Designing a nanobody against a cysteine dioxygenase family protein

A tryptophan on a strand is the landmark of this site on a cysteine dioxygenase family protein from Flavobacteriales, where aromatic rings mingle with acidic side chains. All structures and outcomes here are computed, with binding judged from predicted interfaces rather than measured.

Target: MNPITTIDQLREELAKGPDQDGYMGILKRVQLDLEKEVLPLCTWSDDHYTRIPLFRNNDCELLLMCWEPHQTSPIHTYDYQEGWMYILQGELCIEQYFTSMLENQLKLIESTRLPEKSIPYLNDYIGFHRGFNCVDRRTISLHIYSLPIETWQVYDEENKRVHSMSVWSDPVRE

Starting nanobody: QVQLQESGGGLVQAGGSLRLSCAASGSTISNLRAGWYRQAPGKQREFVAISVLGRTRYAGSVKGRFTISRDNAKNTVYLQMNSLEPEDTAVYYCNVVNGGKYYWGQGTQVTVSA

This is the structural model for those sequences.
Amino acid sequence: MNPITTIDQLREELAKGPDQDGYMGILKRVQLDLEKEVLPLCTWSDDHYTRIPLFRNNDCELLLMCWEPHQTSPIHTYDYQEGWMYILQGELCIEQYFTSMLENQLKLIESTRLPEKSIPYLNDYIGFHRGFNCVDRRTISLHIYSLPIETWQVYDEENKRVHSMSVWSDPVRE
Amino acid sequence: QVQLQESGGGLVQAGGSLRLSCAASGSTISNLRAGWYRQAPGKQREFVAISVLGRTRYAGSVKGRFTISRDNAKNTVYLQMNSLEPEDTAVYYCNVVNGGKYYWGQGTQVTVSA
């Protein structure tokens, strides 16, 4: 199977749709030069991790996410979504939560460390999750979602309520 | 390893209906995402419908006309296709996602004549 060495090649493979190899098979072929292909696209914020859209059609979405040390997402769910990731640099941690039978409380049920160069899969068919950069250096990850994401359900920990909100996108640098 | 077999395709006149079936074996699929994709001649495979844990999502072009459903006792997924149009002509593939891997059936041909 031919390696995918550029972002444009990755876009071309995704545009073909999920055939025999699925999205995990596509990510396993990715061999991007970080300095040449990835870092020029990265943007960084002091306030939040960045979500940089690289490709979107009716069937999937490709995002580049850039995380300063210890940046975290809210506790959220995408409802029915499946995510395939490639940790290009650094490390992500994922906390998975299940809805408690005790009114609007989420219970942490699993914490998982996702090391550099791993290709994890996550679904949120039931429950919520939170991702964060769990190392003291920058983390860069690619994310493929089957079916593009416009909104997410976010858990407000302070008020113990769930809010439907739009996801954000950050512009591609260069 | 999940194995999928589609059935129920055929030739139908515009405005007609068909019901596709996808029987799964090798693993129980009740907790897995299952769905239908289609591929028309000369086009890429495209999403039609998915079902997971009692929830469904449809492509805009089929919403209101197609219904995905399950019979977990039979380990089977269905696609009820109503108000068929010539543009629905395609090979329809059943799909299951297990552990992040995609599993496909061999496909069943649906042909809608004017």
């Amino acid at each position: 199977m031919n390696p995918i060495t550029t972002i444009d090649q990755l876009r071309e493979e995704l545009a073909k749709g999920p055939d025999q190899d699925g999205y995990m098979g596509i990510l396993k072929r990715v061999q991007l030069d970080l300095e040449k292909e990835v870092l020029p696209l990265c943007t960084w914020s002091d306030d939040h991790y960045t979500r940089i859209p690289l490709f979107r059609n009716n069937d999937c979405e490709l995002l580049l996410m850039c995380w300063e040390p210890h940046q975290t997402s809210p506790i959220h769910t995408y409802d029915y979504q499946e995510g395939w990731m490639y940790i290009l640099q650094g490390e992500l941690c994922i906390e998975q939560y299940f809805t408690s039978m005790l009114e609007n409380q989420l219970k942490l049920i699993e914490s998982t460390r996702l090391p550099e160069k791993s290709i994890p899969y996550l679904n949120d068919y039931i429950g919520f999750h939170r991702g964060f950069n769990c190392v003291d250096r920058r983390t860069i990850s690619l994310h493929i979602y089957s079916l593009p994401i416009e909104t997410w359900q976010v858990y407000d920990e302070e008020n113990k309520r769930v809010h439907s909100m739009s996801v954000w996108s950050d512009p591609v640098r260069e | 390893q999940v194995q999928l077999q589609e059935s129920g395709g055929g030739l139908v006149q515009a405005g007609g209906s068909l019901r596709l079936s996808c029987a799964a074996s090798g693993s129980t699929i009740s907790n897995l995402r299952a769905g239908w994709y289609r591929q028309a001649p000369g086009k890429q495979r495209e999403f039609v419908a998915i079902s997971v844990l009692g929830r469904t999502r449809y492509a805009g072009s089929v919403k209101g006309r197609f219904t995905i459903s399950r019979d977990n006792a039979k380990n089977t997924v269905y696609l009820q296709m109503n108000s068929l149009e010539p543009e629905d002509t395609a090979v329809y593939y059943c799909n299951v996602v297990n552990g992040g891997k995609y599993y496909w059936g061999q496909g069943t041909q649906v042909t809608v004549s004017a």

Numbering runs sequentially along each chain, without an antibody scheme. The target's tryptophan is W84. Its strands also carry E82, Y121, S146 and L147, its loops P18, N58, D59, D79 and Y80, and its helices K16 and Y23. Every mutation is in the nanobody, and each mutant is made from and compared with the baseline, the best design up to that point.

1. Problem: What does L53G/Y58L/G99L do to the starting design? Solution: It is computed to be unfavorable. In the baseline's CDR2, L53 rests against target Y125 and Y58 has no consistent partner, while G99 in CDR3 grazes target Y121. The mutant cannot be placed reliably on the target. Glycine removes a hydrophobic contact at 53, which may matter, but no mutation is isolated.

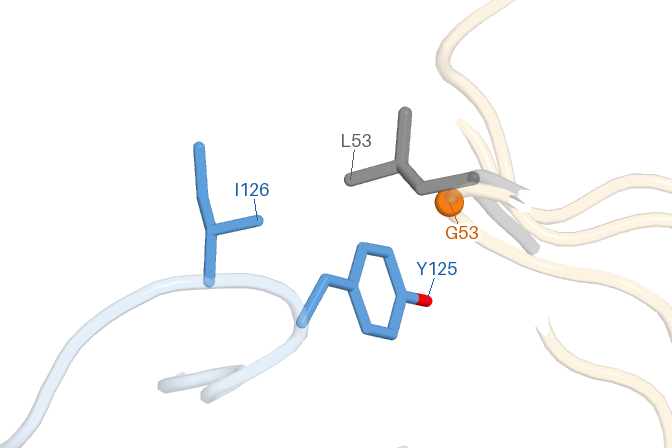
L53G overlaid on the baseline pose near Y125 and I126, with the old side chain gray, the new one orange and target residues blue. Dashes in these pictures mark polar contacts in a single prediction; a bond that most other predictions lack is treated as absent in the text.

2. Problem: How does R33Y/G99A/Y102N fare? Solution: Expect a much weaker binder. R33 in CDR1 lies against target E82 and hydrogen-bonds to S146, while Y102 in CDR3 meets target P18, G22, Y23 and W84. The mutant's position is uncertain. Losing both a positive charge and a broad ring plausibly outweighs the methyl group added at 99.

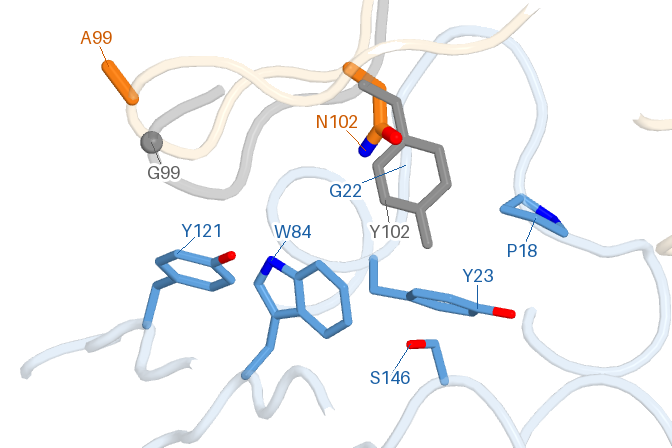
Y102N and G99A overlaid on the baseline pose, with target P18, Y23, W84 and Y121.

3. Problem: What follows from R33G/R55F/G100Q? Solution: The combination is computed to be strongly unfavorable. Besides R33, it replaces CDR2's R55, which forms a salt bridge with target D79 and touches Y80, and CDR3's G100, which makes a backbone hydrogen bond with target W84. No dependable pose emerges. Lost charge or crowding by glutamine could be responsible.

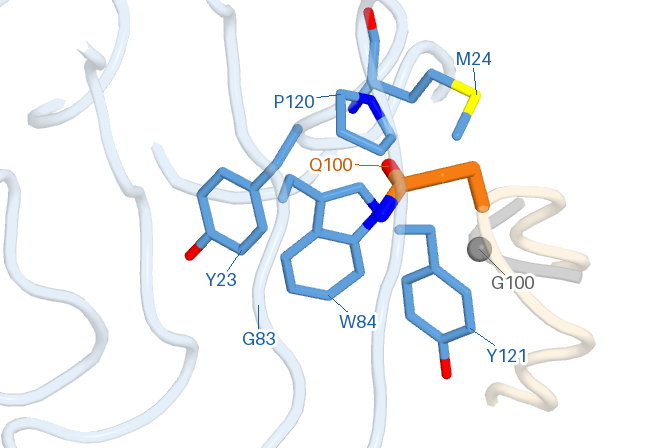
G100Q overlaid on the baseline pose, with target Y23, W84 and Y121.

4. Problem: What is the effect of V97I in CDR3? Solution: The mutant is expected to be a stronger binder and becomes the baseline. Both valine and isoleucine sit against target E82, so the partner is unchanged. Isoleucine keeps valine's branch near the backbone and adds a carbon, perhaps filling the space more snugly.

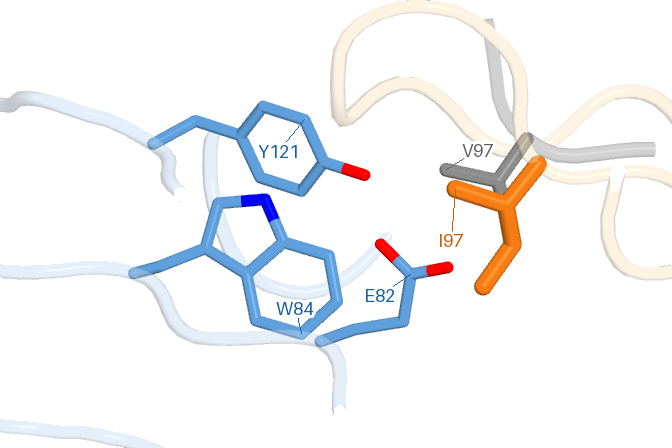
V97I with target E82, W84 and Y121.

5. Problem: How does R33K affect this baseline? Solution: It is computed to be highly unfavorable. Lysine keeps arginine's positive charge, its contact with target E82, its hydrogen bond to S146 and a backbone hydrogen bond with Y125. These matching contacts do not explain the drop.

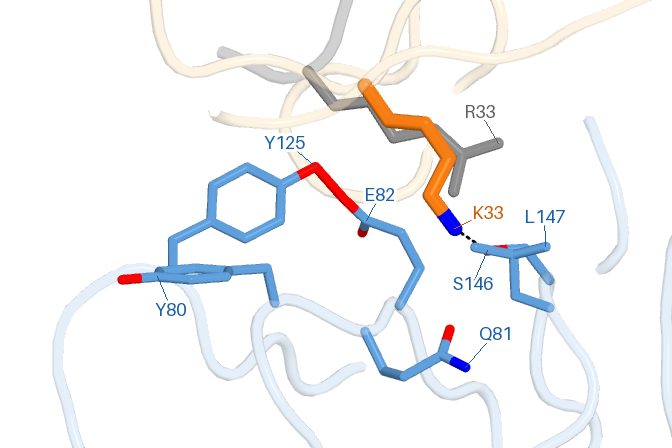
R33K with target E82, Y125 and S146.

6. Problem: What happens with G99E in CDR3? Solution: It is computed to be about neutral, and the baseline stays. Glycine skims target M24 and Y121, whereas glutamate skims only Y121. The position seems peripheral enough to accept a charged side chain without profiting from it.

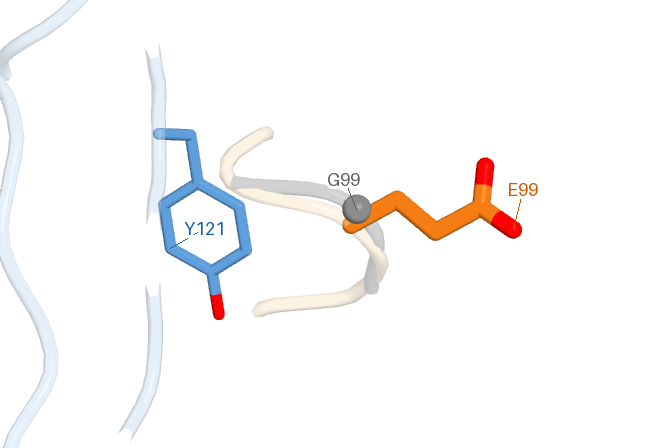
G99E beside target Y121.

7. Problem: What does Y102I do in CDR3? Solution: A far weaker binder is expected. Tyrosine spans target P18, G22, Y23 and W84, and with isoleucine the model finds no trustworthy placement. In this baseline, hydrophobic character alone appears to be a poor substitute for a flat ring against proline and aromatic neighbors.

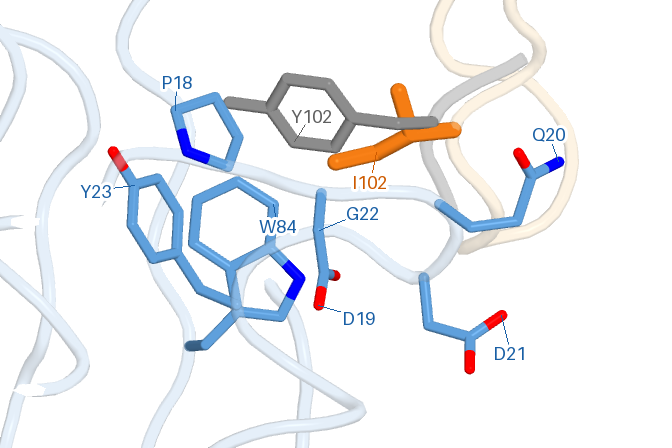
Y102I overlaid on the baseline pose, with target P18, G22, Y23 and W84.

8. Problem: How does V52N/R57L/I97L compare? Solution: It is computed to be very unfavorable. In the baseline's CDR2, V52 touches target Y80 and Y125, and R57 lies along L147; in CDR3, I97 meets target E82. The mutant's pose is unresolved. Polar asparagine may suit the two rings poorly, though either new leucine could also contribute.

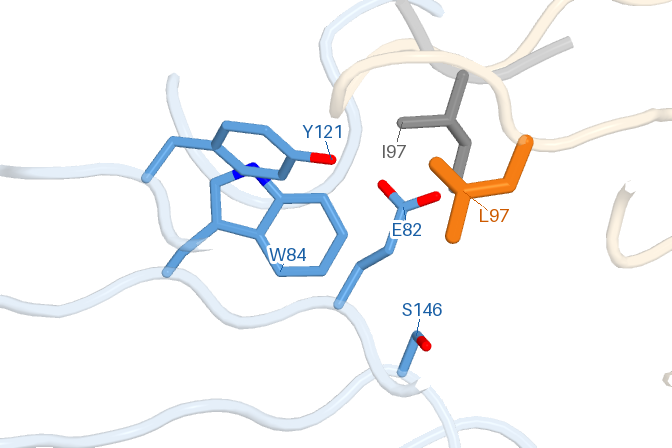
I97L with target E82, W84, Y121 and S146.

9. Problem: What comes of R55G/R57S/G99E? Solution: This mutant is expected to be a much weaker binder. It removes the CDR2 arginines that reach target D79, Y80 and L147, and it has no reliable pose. Since G99E alone changes little, suspicion falls on shortening those two side chains, although the mutations may interact.

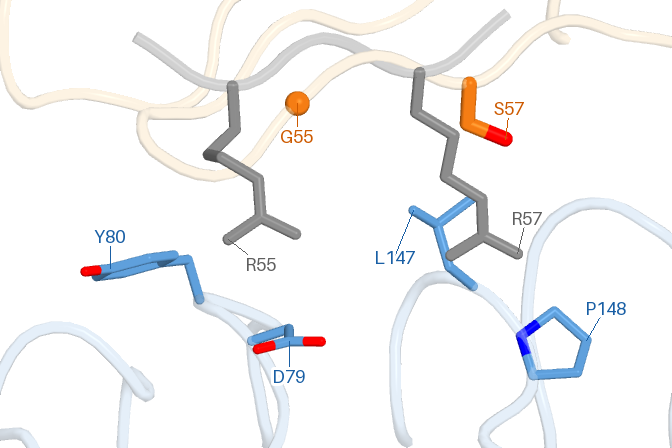
R57S and R55G with target D79, Y80 and L147.

10. Problem: Where does L53K/I97L/G99D lead? Solution: The set is computed to be strongly unfavorable. Binder L53 lies against target Y80 and Y125, I97 against E82, and G99 at the margin. The mutant cannot be positioned with certainty. I97L appears in a second large decline, hinting that branching matters there, but both new charges remain suspects.

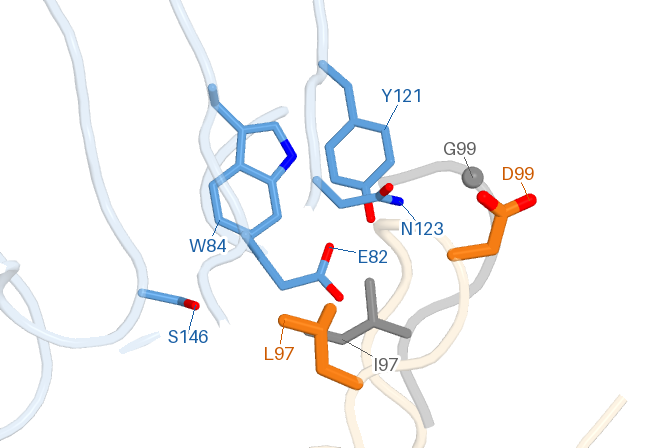
I97L and G99D with target E82, W84 and Y121.

11. Problem: What is the result of R33K/I50W/I97R? Solution: A far weaker binder is expected, with no clear pose. I50 in CDR2 sits against target L147, where tryptophan may be too bulky, and arginine puts a charge in place of the compact I97. R33K already causes a large drop in this baseline, so the other two cannot be judged.

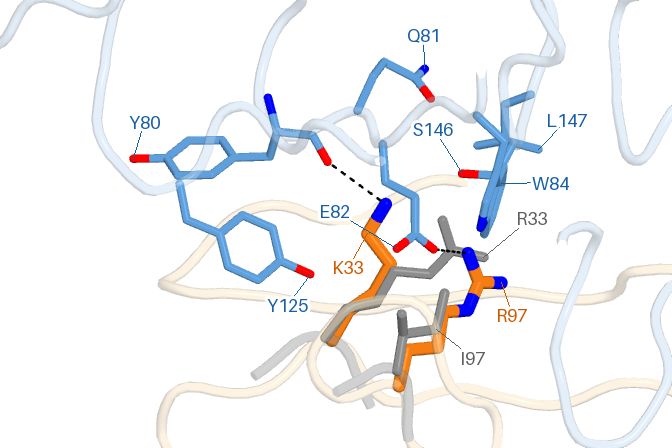
R33K and I97R with target E82, W84, Y125 and S146.

12. Problem: How does S30I/N31G/R55Y perform? Solution: It is computed to be favorable, and all three mutations join the baseline. In CDR1, position 30 has no lasting contact before or after, and 31 still only brushes target Y125. Y55 gives up the salt bridge with target D79 but stays against Y80, while binder R33 gains a salt bridge with target E82. Ring pairing and the new bridge may help, but the credit cannot be divided.

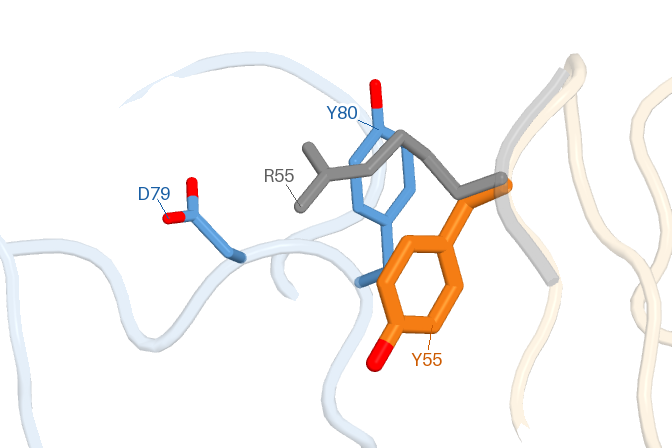
R55Y with target D79 and Y80.

13. Problem: What does G31N/R33W/G99A do to this baseline? Solution: It is computed to be highly unfavorable and yields no dependable pose. Binder positions 31 and 99 touch the target only lightly, whereas R33 bonds with target E82 and S146. Uncharged tryptophan cannot form a salt bridge, making it the likeliest cause.

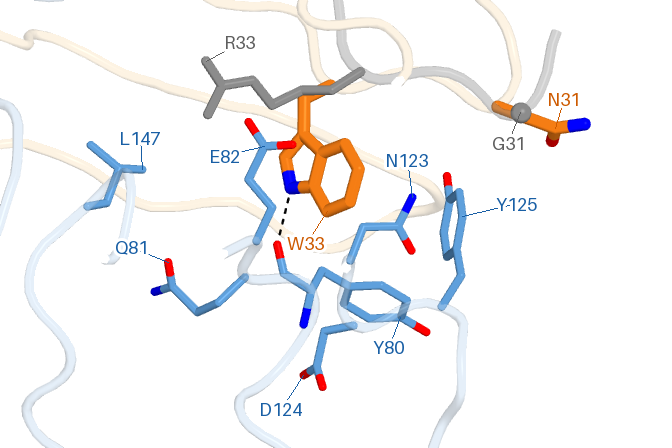
R33W and G31N with target Y80, E82 and Y125.

14. Problem: What about V52A/K101Y/Y102E? Solution: Expect a much weaker binder. Alanine trims V52's reach toward target Y80 and Y125, tyrosine replaces a CDR3 lysine that just reaches target D21, and glutamate replaces the ring beside target P18 and W84. The placement becomes uncertain. A charge on that largely nonpolar patch may be costly, though it is not tested alone.

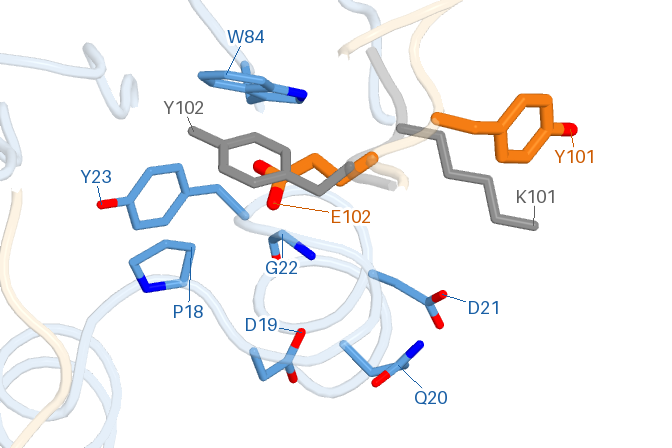
Y102E and K101Y overlaid on the baseline pose, with target P18, D21, Y23 and W84.

15. Problem: How does Y102T fare by itself? Solution: It is computed to be strongly unfavorable. Threonine is probably too short to cover target P18, G22, Y23 and W84 as tyrosine does, and the mutant has no reliable placement. As with isoleucine, this suggests that the baseline's pose leans on the ring.

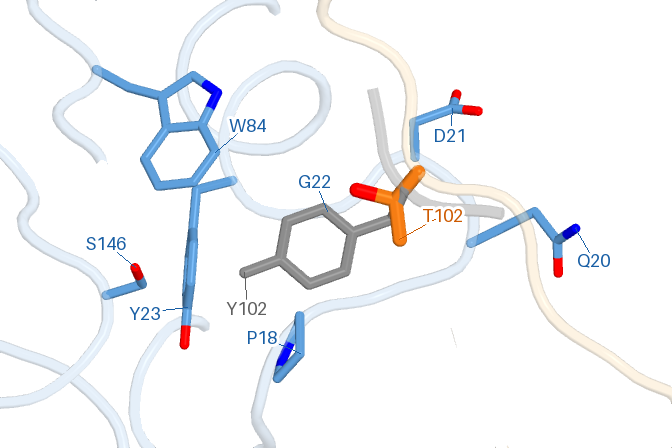
Y102T overlaid on the baseline pose, with target P18, G22, Y23 and W84.

16. Problem: What does R33K do now that the baseline has changed? Solution: The mutant is expected to be a weaker binder. Lysine keeps the salt bridge with target E82, touches Y125 and hydrogen-bonds to the backbone of Y80, but loses the bond to S146. That loss may not be the whole cause, since mutant 5 retains the bond. Arginine's broader tip may simply fit this pose better.

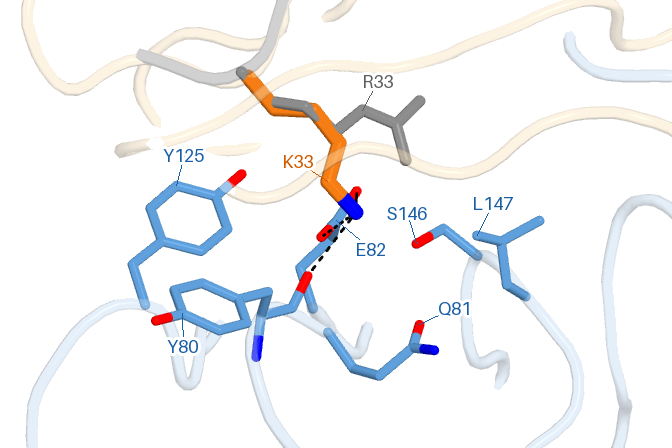
R33K with target Y80, E82, Y125 and S146.

17. Problem: What is the outcome of I50D/I97Y/Y102N? Solution: It is computed to be very unfavorable, with the pose left undetermined. I50 touches target L147, I97 now meets E82 and W84, and Y102 covers the patch around P18. Burying an acid, crowding position 97 or removing the ring at 102 could each be responsible.

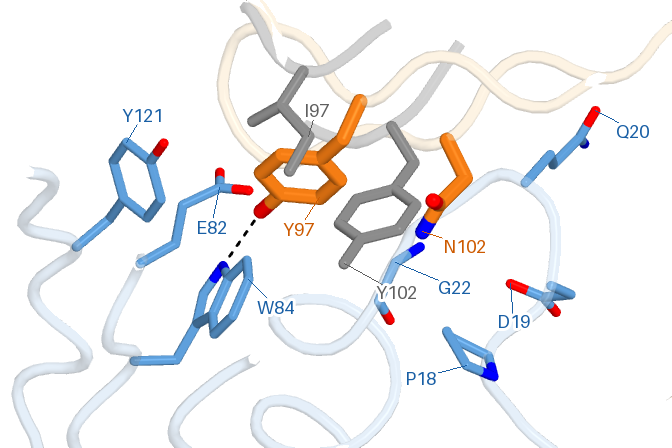
Y102N and I97Y with target P18, E82 and W84.

18. Problem: What does R33K/G99E/Y102T produce? Solution: It is expected to be a stronger binder and becomes the baseline. The pose shifts. K33 leaves target E82 for a salt bridge with D59 and hydrogen bonds to the backbones of D59 and S146. T102 touches only target P18, and E99 skims E82 and Y121. Framework Y37 gains contact with target G17 and D59, hydrogen-bonding to the latter. Binder F47 loses its backbone bond with target D59 and its contact with L147, and V52 leaves target Y125. Singly, these mutations are computed to be unfavorable or neutral, so the gain probably depends on their combination in the new pose.

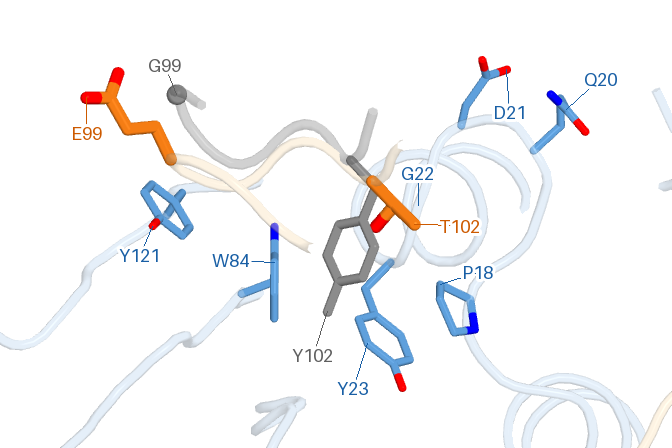
Y102T and G99E with target P18, Y23, W84 and Y121.

The best design overall carries S30I/N31G/R33K/R55Y/V97I/G99E/Y102T. It has a confidently modelled interface and is expected to be a much stronger binder than the starting nanobody.

Final nanobody: QVQLQESGGGLVQAGGSLRLSCAASGSTIIGLKAGWYRQAPGKQREFVAISVLGYTRYAGSVKGRFTISRDNAKNTVYLQMNSLEPEDTAVYYCNVINEGKTYWGQGTQVTVSA

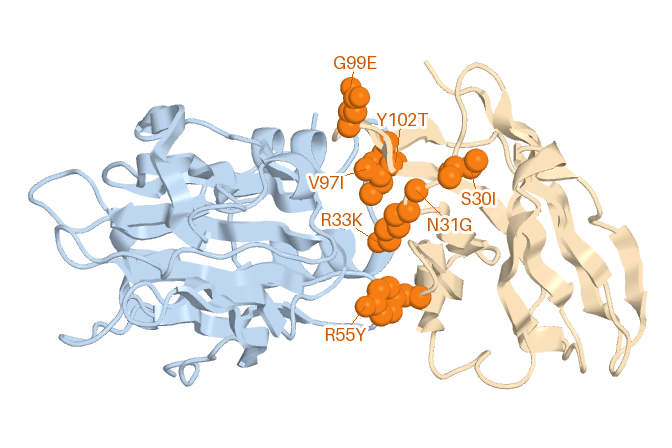
The final complex, with the target pale blue, the binder pale orange and side chains that differ from the start as orange spheres.

The predictions favor a positive side chain at binder position 33 facing a target acid: arginine at E82 in the earlier pose, or lysine at D59 in the final one. They favor isoleucine at 97, which ends against target Y23 and W84, and retain G100 with its backbone hydrogen bonds to target W84 and Y121. In CDR2, hydrophobic I50, V52 and L53 cover target D59, Y80 and L147, while R57 and Y58 engage N58. The framework matters to this interface too, with aromatic Y37, F47 and W104 around target P18 and D59, and Q44 and R45 reaching K16.

The predictions discourage uncharged residues at 33 and short or polar replacements for the hydrophobic CDR2 contacts, though that evidence comes from combined mutations. They also discourage replacing R33 or Y102 alone. Position 102 favors tyrosine in the earlier pose, and threonine is favored only alongside K33 and E99, so those three are best carried together.